Biochemist: The target is a GIY-YIG nuclease family protein from Bradyrhizobium barranii, possibly just one domain of it, and the binder is an 85-residue minibinder.

Target sequence: MSADWSRRFLPPVREHRQLYVIQDPGSGFLKIGKAFDPEGRLSQFQTGTPHQLTIVHTHCCEDDAEAPALEPMVHRILAEHRVRGEWFNVTLDQAKAAIAQARAQLFR

Starting binder sequence: MSKKKRRDIIYLKIIAEKLKRKIKNNKKFDKYSDNYDRQIDEIINNPDDPEAAIKILEELKKKAPPILKDIIEDLLKVAYRLILQ

Predicted starting complex, target first:
Amino acid sequence: MSADWSRRFLPPVREHRQLYVIQDPGSGFLKIGKAFDPEGRLSQFQTGTPHQLTIVHTHCCEDDAEAPALEPMVHRILAEHRVRGEWFNVTLDQAKAAIAQARAQLFR
Amino acid sequence: MSKKKRRDIIYLKIIAEKLKRKIKNNKKFDKYSDNYDRQIDEIINNPDDPEAAIKILEELKKKAPPILKDIIEDLLKVAYRLILQ
Repeated sequence: MSADWSRRFLPPVREHRQLYVIQDPGSGFLKIGKAFDPEGRLSQFQTGTPHQLTIVHTHCCEDDAEAPALEPMVHRILAEHRVRGEWFNVTLDQAKAAIAQARAQLFR
Repeated sequence: MSKKKRRDIIYLKIIAEKLKRKIKNNKKFDKYSDNYDRQIDEIINNPDDPEAAIKILEELKKKAPPILKDIIEDLLKVAYRLILQ
């Protein structure tokens, strides 16, 4: 039984997409995407690499359109550090700062 | 104008800009890219007109390959939400 036994009956299933940050420990690169189920999405990517991928951050979006808008904004902010596709050579702190910057632009 | 409505207008513009980039970055769409560019530019330049956006997006959805349908549906959701405000 996990340390989080009390949580197995509490949180409702999320009804809109979240932003996730996945780390490839081999390269250290971060993938920034959106999904209703970040763990399920990680499993899809895991088949393409022998390195154990991990979700290092999730940003809980507040409405149906936030993730679809935030994702391209964050990718644009981090564009100079893009490695390939949705993978970026940035630290977790840089990814979090980009998410905060994008949200600040949306909620001004 | 409410902050919620202003935010939805911004969402519509940003997501439409992403749709435009996806079409331009995929050579499979080159034959139709100029026509799509003009229609998507109408949305980007007039994101406070959700009725015009819906008309364009519903027509694009009929012809869109599956890879583009999800982003078009995201746009339609925002545009319909804007009409209700």

Where do they meet?

Structural biologist: Mainly along the target's helical surface from Ala65 to Arg76 and from Gln105 to Phe107, bordered by loop residues Arg17, Asp63, Asp64 and Arg108. The binder presents helices 1 and 4. Structures and binding outcomes alike are computed here, with no measurements behind them. Each mutant is made from the working design, the best so far, and supersedes it only by doing better.

Biochemist: Does R6Y/D74N hold the target more firmly than the starting design?

Structural biologist: No, far less firmly, by prediction. The binder's Arg6 hydrogen-bonds to the backbone of target Arg108, while its Asp74 forms a salt bridge with target Arg17 and rests against Pro68. The mutant cannot be placed reliably. Neutral asparagine would forfeit that salt bridge, though either replacement could be responsible.

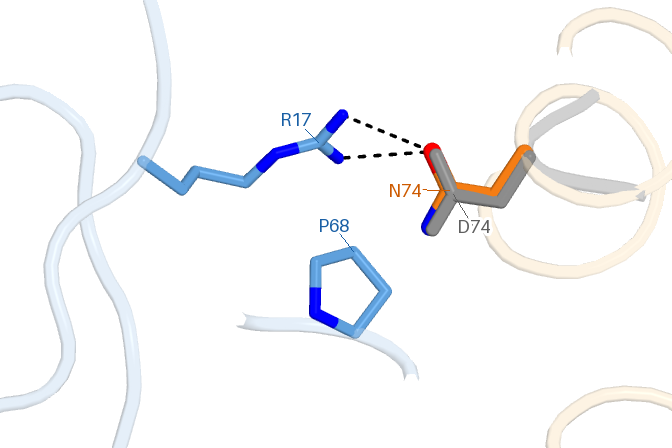
D74N beside target Arg17 and Pro68, with the old side chain gray, the new one orange and target residues blue. Each close-up shows one of several predicted models, with close polar atoms joined by dashes; only those that persist from model to model count as bonds in the text.

Biochemist: In what direction, if any, does I14M/I15V move binding?

Structural biologist: Sharply downward in the model, with no dependable pose. Binder Ile14 sits against target Ala69 and Met73, and Ile15 against Pro68 and Ala69. Flexible methionine and shorter valine are still hydrophobic, so this patch may be particular about shape.

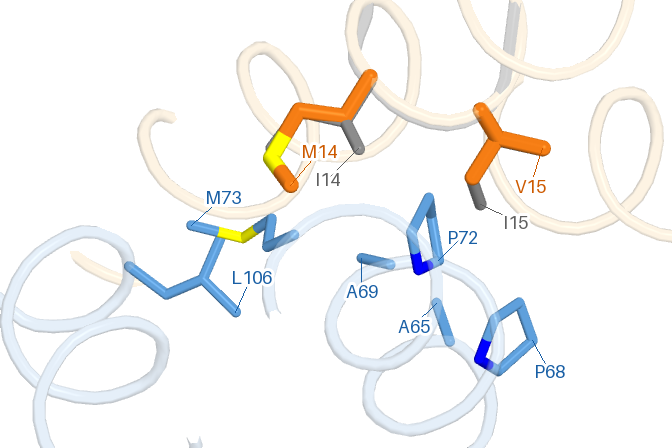
I14M/I15V laid onto the earlier pose, near target Pro68, Ala69 and Met73.

Biochemist: Should I expect R21W/V78I to leave binding intact, or change it?

Structural biologist: Change it, for the better, as predicted. On helix 4, binder Val78 only grazes target Ala65, whereas the larger isoleucine settles against it. Trp21 makes no lasting contact but removes a positive charge near target Arg76. Binder Lys18 also loses both its salt bridge to target Glu71 and its proximity to Lys34. Better packing and less repulsion may both help. This becomes the working design.

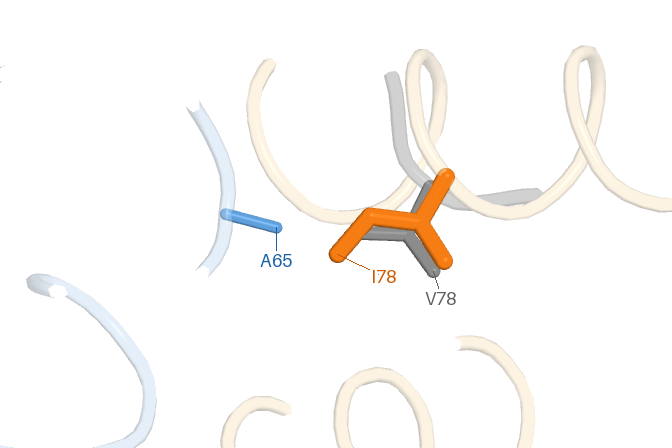
V78I beside target Ala65.

Biochemist: What would you expect from K18D/D70E/R81M?

Structural biologist: Stronger binding, probably, so these are carried forward too. Binder Asp18 lies against target Pro72 as lysine did, Glu70 just reaches target Arg17, and Met81 gives up arginine's salt bridge to Asp63. The binder's Arg6 hydrogen bond and its Glu17 bridge to Arg76 also disappear. A more negative binder might suit the nearby target arginines, but the contacts don't really explain the gain.

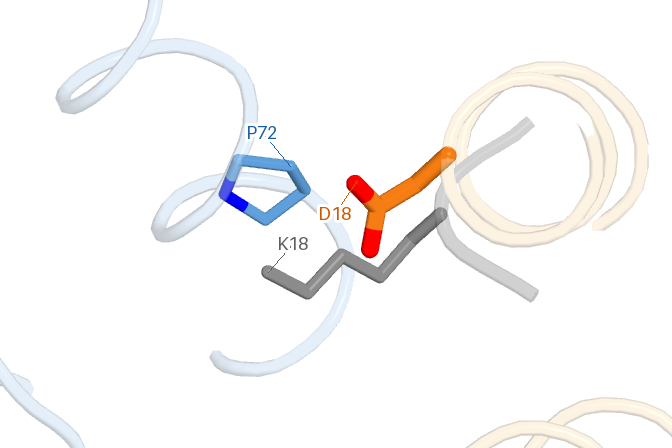
K18D beside target Pro72.

Biochemist: I'm curious whether D18N/K77R tightens the hold.

Structural biologist: No, the predicted hold is about the same, so the working design stays. Binder Asn18 keeps the contact with target Pro72. Arg77 gains a salt bridge to target Asp64 but, like lysine, sits near the positive Arg17, which may offset it.

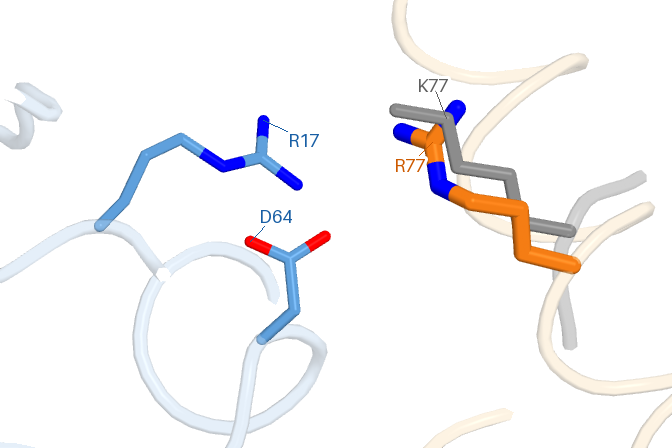
K77R with target Arg17 and Asp64.

Biochemist: Which way does D18E/D74F take binding?

Structural biologist: Far downward, in the prediction. Binder Glu18 still meets target Pro72. Phe74 lies against Asp64, Ala65 and Pro68 but cannot pair with target Arg17. The binder shifts, and Ile78 leaves Ala65, although the Arg6 and Glu17 interactions return. I suspect the ring is a poor substitute for a small, charged anchor.

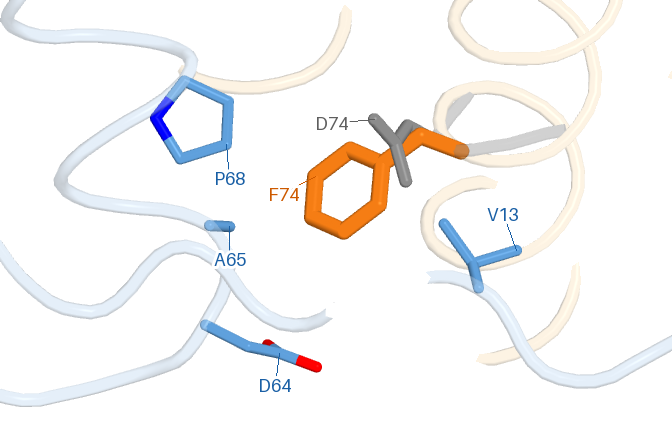
D74F near target Asp64, Ala65 and Pro68, with the old binder laid onto the new pose.

Biochemist: Does I15G/D74F preserve binding or alter it?

Structural biologist: It alters it, much for the worse, and the model finds no trustworthy placement. Glycine removes the binder side chain covering target Pro68 and Ala69 and tends to destabilize helices, while Phe74 again removes the charge facing target Arg17.

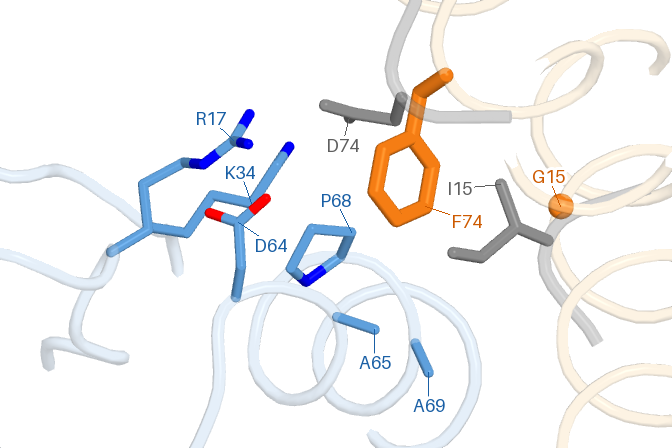
D74F and I15G with target Arg17, Pro68 and Ala69.

Biochemist: What should happen with I15L/I78L?

Structural biologist: Expect much weaker binding. Binder Leu78 still contacts target Ala65, but Leu15 keeps only Pro68, losing Ala69. Binder Tyr11 also parts from target Asp63, and salt bridges gained by Arg7 and Glu17 don't compensate. Leucine branches farther from the backbone than isoleucine, which may spoil the fit.

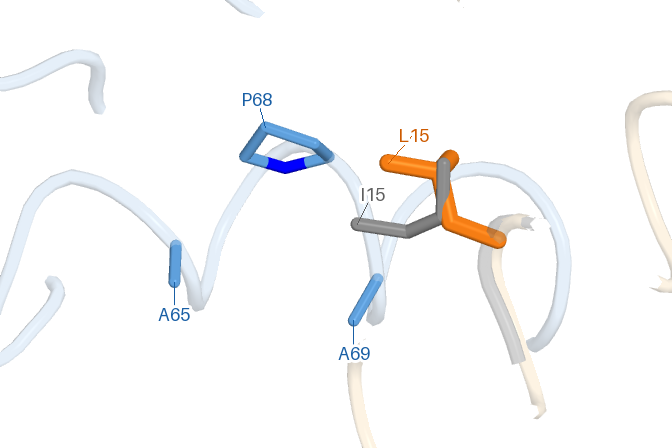
I15L with target Ala65, Pro68 and Ala69.

Biochemist: Is the target bound more firmly with Y11F/I15V/W21E?

Structural biologist: No, far less firmly, the model says. Binder Phe11 keeps tyrosine's contacts with target Ala65, Glu66, Ala69 and Leu106 but lacks the hydroxyl that bonds to Asp63, which pairs with binder Arg7 instead. Val15 still meets Pro68 and Ala69, Glu21 brushes Arg76, and Met81 reaches Ala65. These changes hardly account for so large a drop.

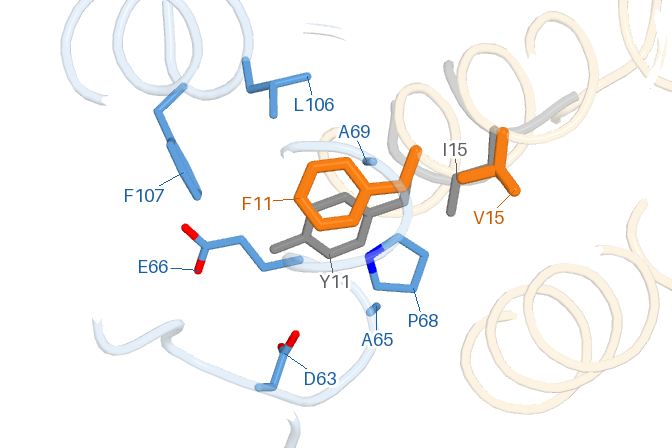
Y11F and I15V with target Asp63, Pro68, Ala69 and Leu106.

Biochemist: Does R7L/D18M/D74V move binding up, down or nowhere?

Structural biologist: Steeply down, with no credible predicted pose. In the working design, binder Arg7 bridges to target Glu62 and leans on Phe107, Asp18 touches Pro72, and Asp74 pairs with Arg17. Hydrophobic replacements can make neither salt bridge, a plausible cause, though their separate effects are unknown.

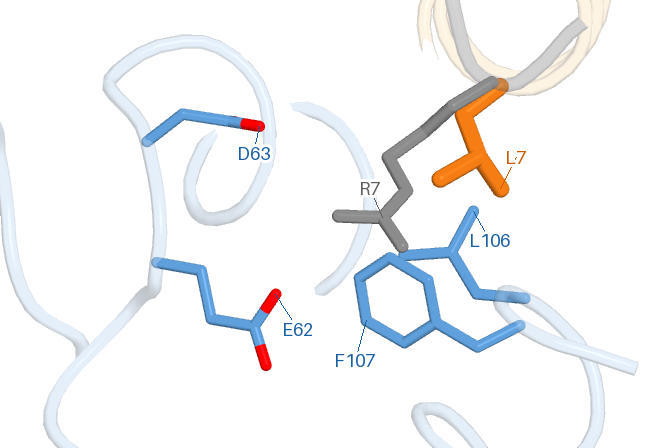
R7L laid onto the earlier pose, near target Glu62, Asp63 and Phe107.

Biochemist: Would I15V/L84A leave binding as it is?

Structural biologist: No, predicted binding worsens. Binder position 84 has no stable target contact either way, which points tentatively to Val15. It still touches target Pro68 and Ala69, but with one carbon fewer may fill the space less well. Binder Tyr11 also loses its hydrogen bond to Asp63, while Met81 gains contact with Ala65.

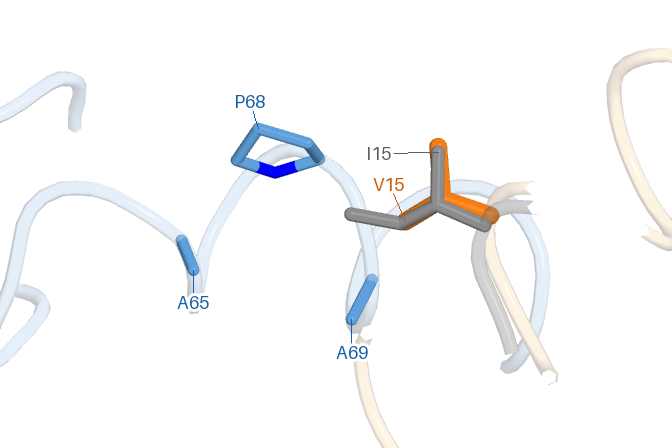
I15V with target Ala65, Pro68 and Ala69.

Biochemist: What do you anticipate for I10V/Y11K/I15N?

Structural biologist: Much weaker binding, likely, and the model can't settle on a pose. Binder Ile10 only skims target Leu106, but Tyr11 and Ile15 cover the largely nonpolar surface around Ala69. Burying lysine and asparagine there would probably cost favorable interactions with water.

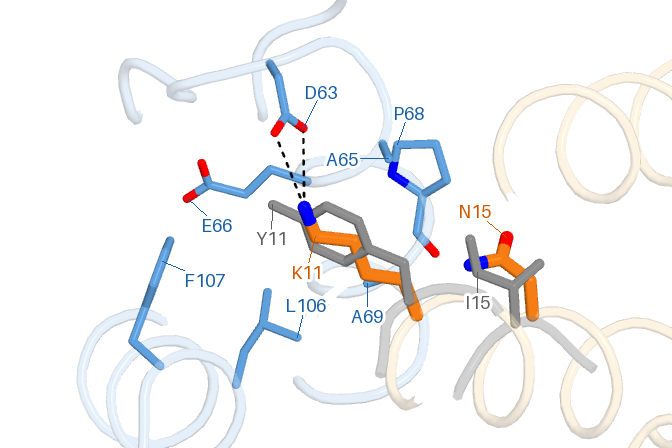
Y11K and I15N with target Asp63, Pro68, Ala69 and Leu106.

Biochemist: Does Y11A/N35E give a firmer hold?

Structural biologist: Yes, firmer by prediction, and it becomes the working design. Binder Ala11 loses tyrosine's hydrogen bond and only lightly touches target Ala65, Ala69 and Leu106. However, binder Arg7 now bridges to Asp63 and lies against Leu106, and Arg6 regains the Arg108 backbone. Removing the ring may let helix 1 seat better. Glu35, on helix 2, makes no persistent target contact, but an indirect contribution remains possible.

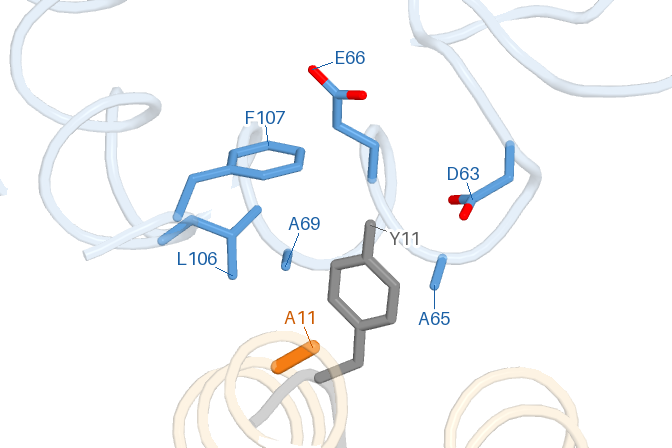
Y11A with target Asp63, Ala65, Ala69 and Leu106.

Biochemist: Where does I14L/E17S send binding?

Structural biologist: A long way down, as computed. Binder Leu14 retains target Met73 but loses Ala69. Glu17 pairs with target Arg76 in the current working design, whereas Ser17 scarcely reaches it. Either the poorer packing or the missing salt bridge could matter.

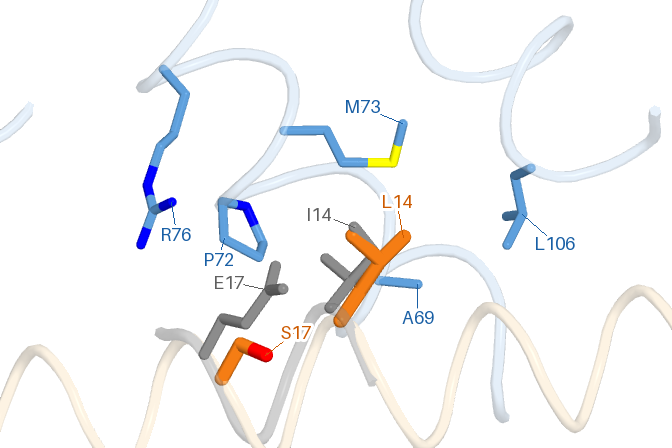
I14L and E17S with target Ala69, Met73 and Arg76.

Biochemist: Should R7E/I10F keep binding intact or change it?

Structural biologist: Change it, greatly for the worse, in the model. Binder Glu7 keeps target Phe107 but loses Leu106 and the bridge to Asp63, whose charge it now shares. Phe10 exchanges isoleucine's contact with Arg108 for Met73 and Gln105, retaining Leu106. Binder Lys3 and Lys4 pick up Phe107's backbone and Asp63, but Arg6 loses its hydrogen bond and Asp8 comes near Asp63. Charge reversal and added bulk may together unseat this end of the helix.

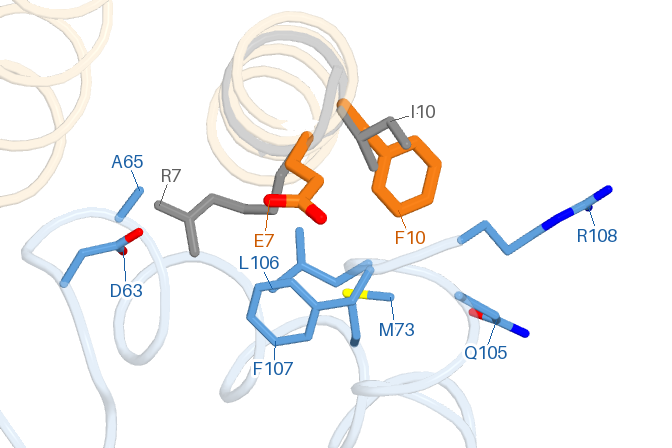
R7E and I10F with target Asp63, Met73, Leu106 and Phe107.

Biochemist: What would you expect of R6N/E17K?

Structural biologist: Roughly unchanged predicted binding, so it isn't adopted. Binder Asn6 keeps the hydrogen bond to target Arg108's backbone, though it packs less, and Lys17 loses the bridge to Arg76. That bridge seems dispensable, which casts more suspicion on Leu14 in I14L/E17S.

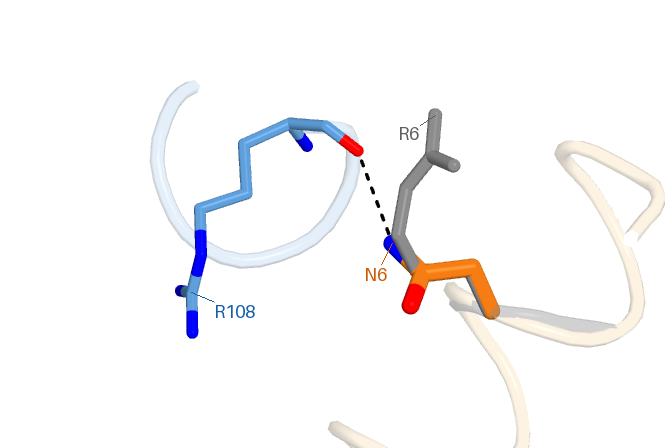
R6N beside target Arg108.

Biochemist: Is the hold any firmer with R7F/A11N/I15Q?

Structural biologist: No, it is predicted to be far weaker, without a reliable pose. Binder Phe7 cannot form arginine's salt bridge with target Asp63, while Asn11 and Gln15 bring polar amides to the nonpolar patch around Ala69. Any of these could contribute.

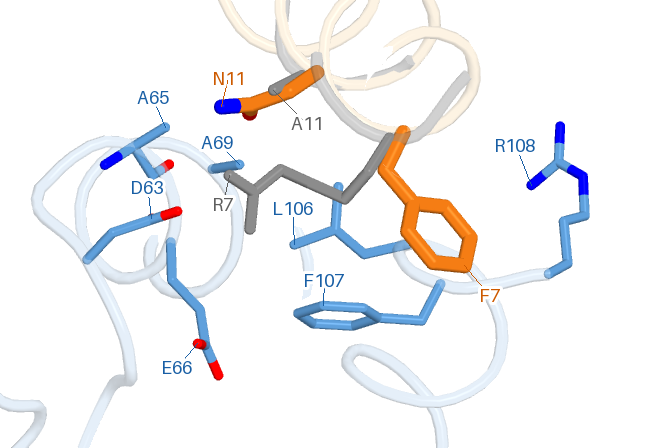
R7F and A11N laid onto the earlier pose, near target Asp63, Ala69, Leu106 and Phe107.

Biochemist: Which design comes out best overall?

Structural biologist: The one carrying Y11A/K18D/R21W/N35E/D70E/V78I/R81M. Its predicted binding is far better than the starting design's, and its interface is modelled with confidence.

Final binder sequence: MSKKKRRDIIALKIIAEDLKWKIKNNKKFDKYSDEYDRQIDEIINNPDDPEAAIKILEELKKKAPPILKEIIEDLLKIAYMLILQ

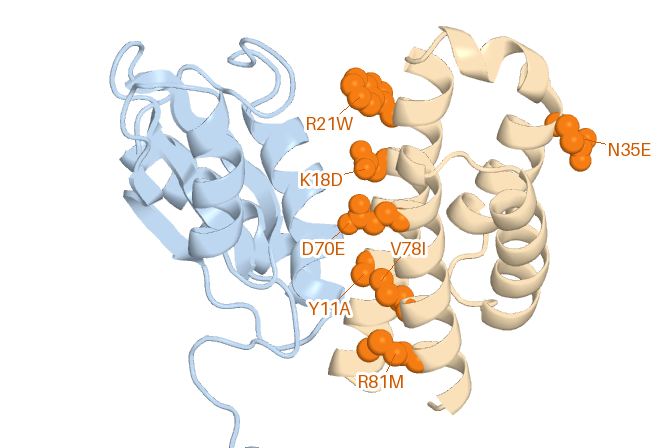
The final complex, with the target pale blue, the binder pale orange and side chains that differ from the start as orange spheres.

Biochemist: So what does this target want from a binder?

Structural biologist: The predictions favor a closely fitted hydrophobic center with complementary charges around it. Binder Ile14 and Ile15 cover target Pro68, Ala69 and Met73, supported by Ile78 against Ala65 and Ile10 against Leu106 and Arg108. Small alanine at position 11 appears to suit the neighboring space. At the edges, they favor binder Arg7, reaching target Asp63 while lying along Leu106 and Phe107, and binder Asp74, facing target Arg17.

Every mutant altering binder position 7, 14, 15 or 74 fares worse, although each carries other replacements, so individual roles remain inferences. Positions 6, 17, 18 and 77 look more forgiving, with a hydrogen-bonding side chain apparently enough at 6. The predictions argue against polar residues at 11 and 15, against losing the charges at 7 and 74, and against even conservative swaps of the central isoleucines. An extra salt bridge does not reliably make up for a poorer fit.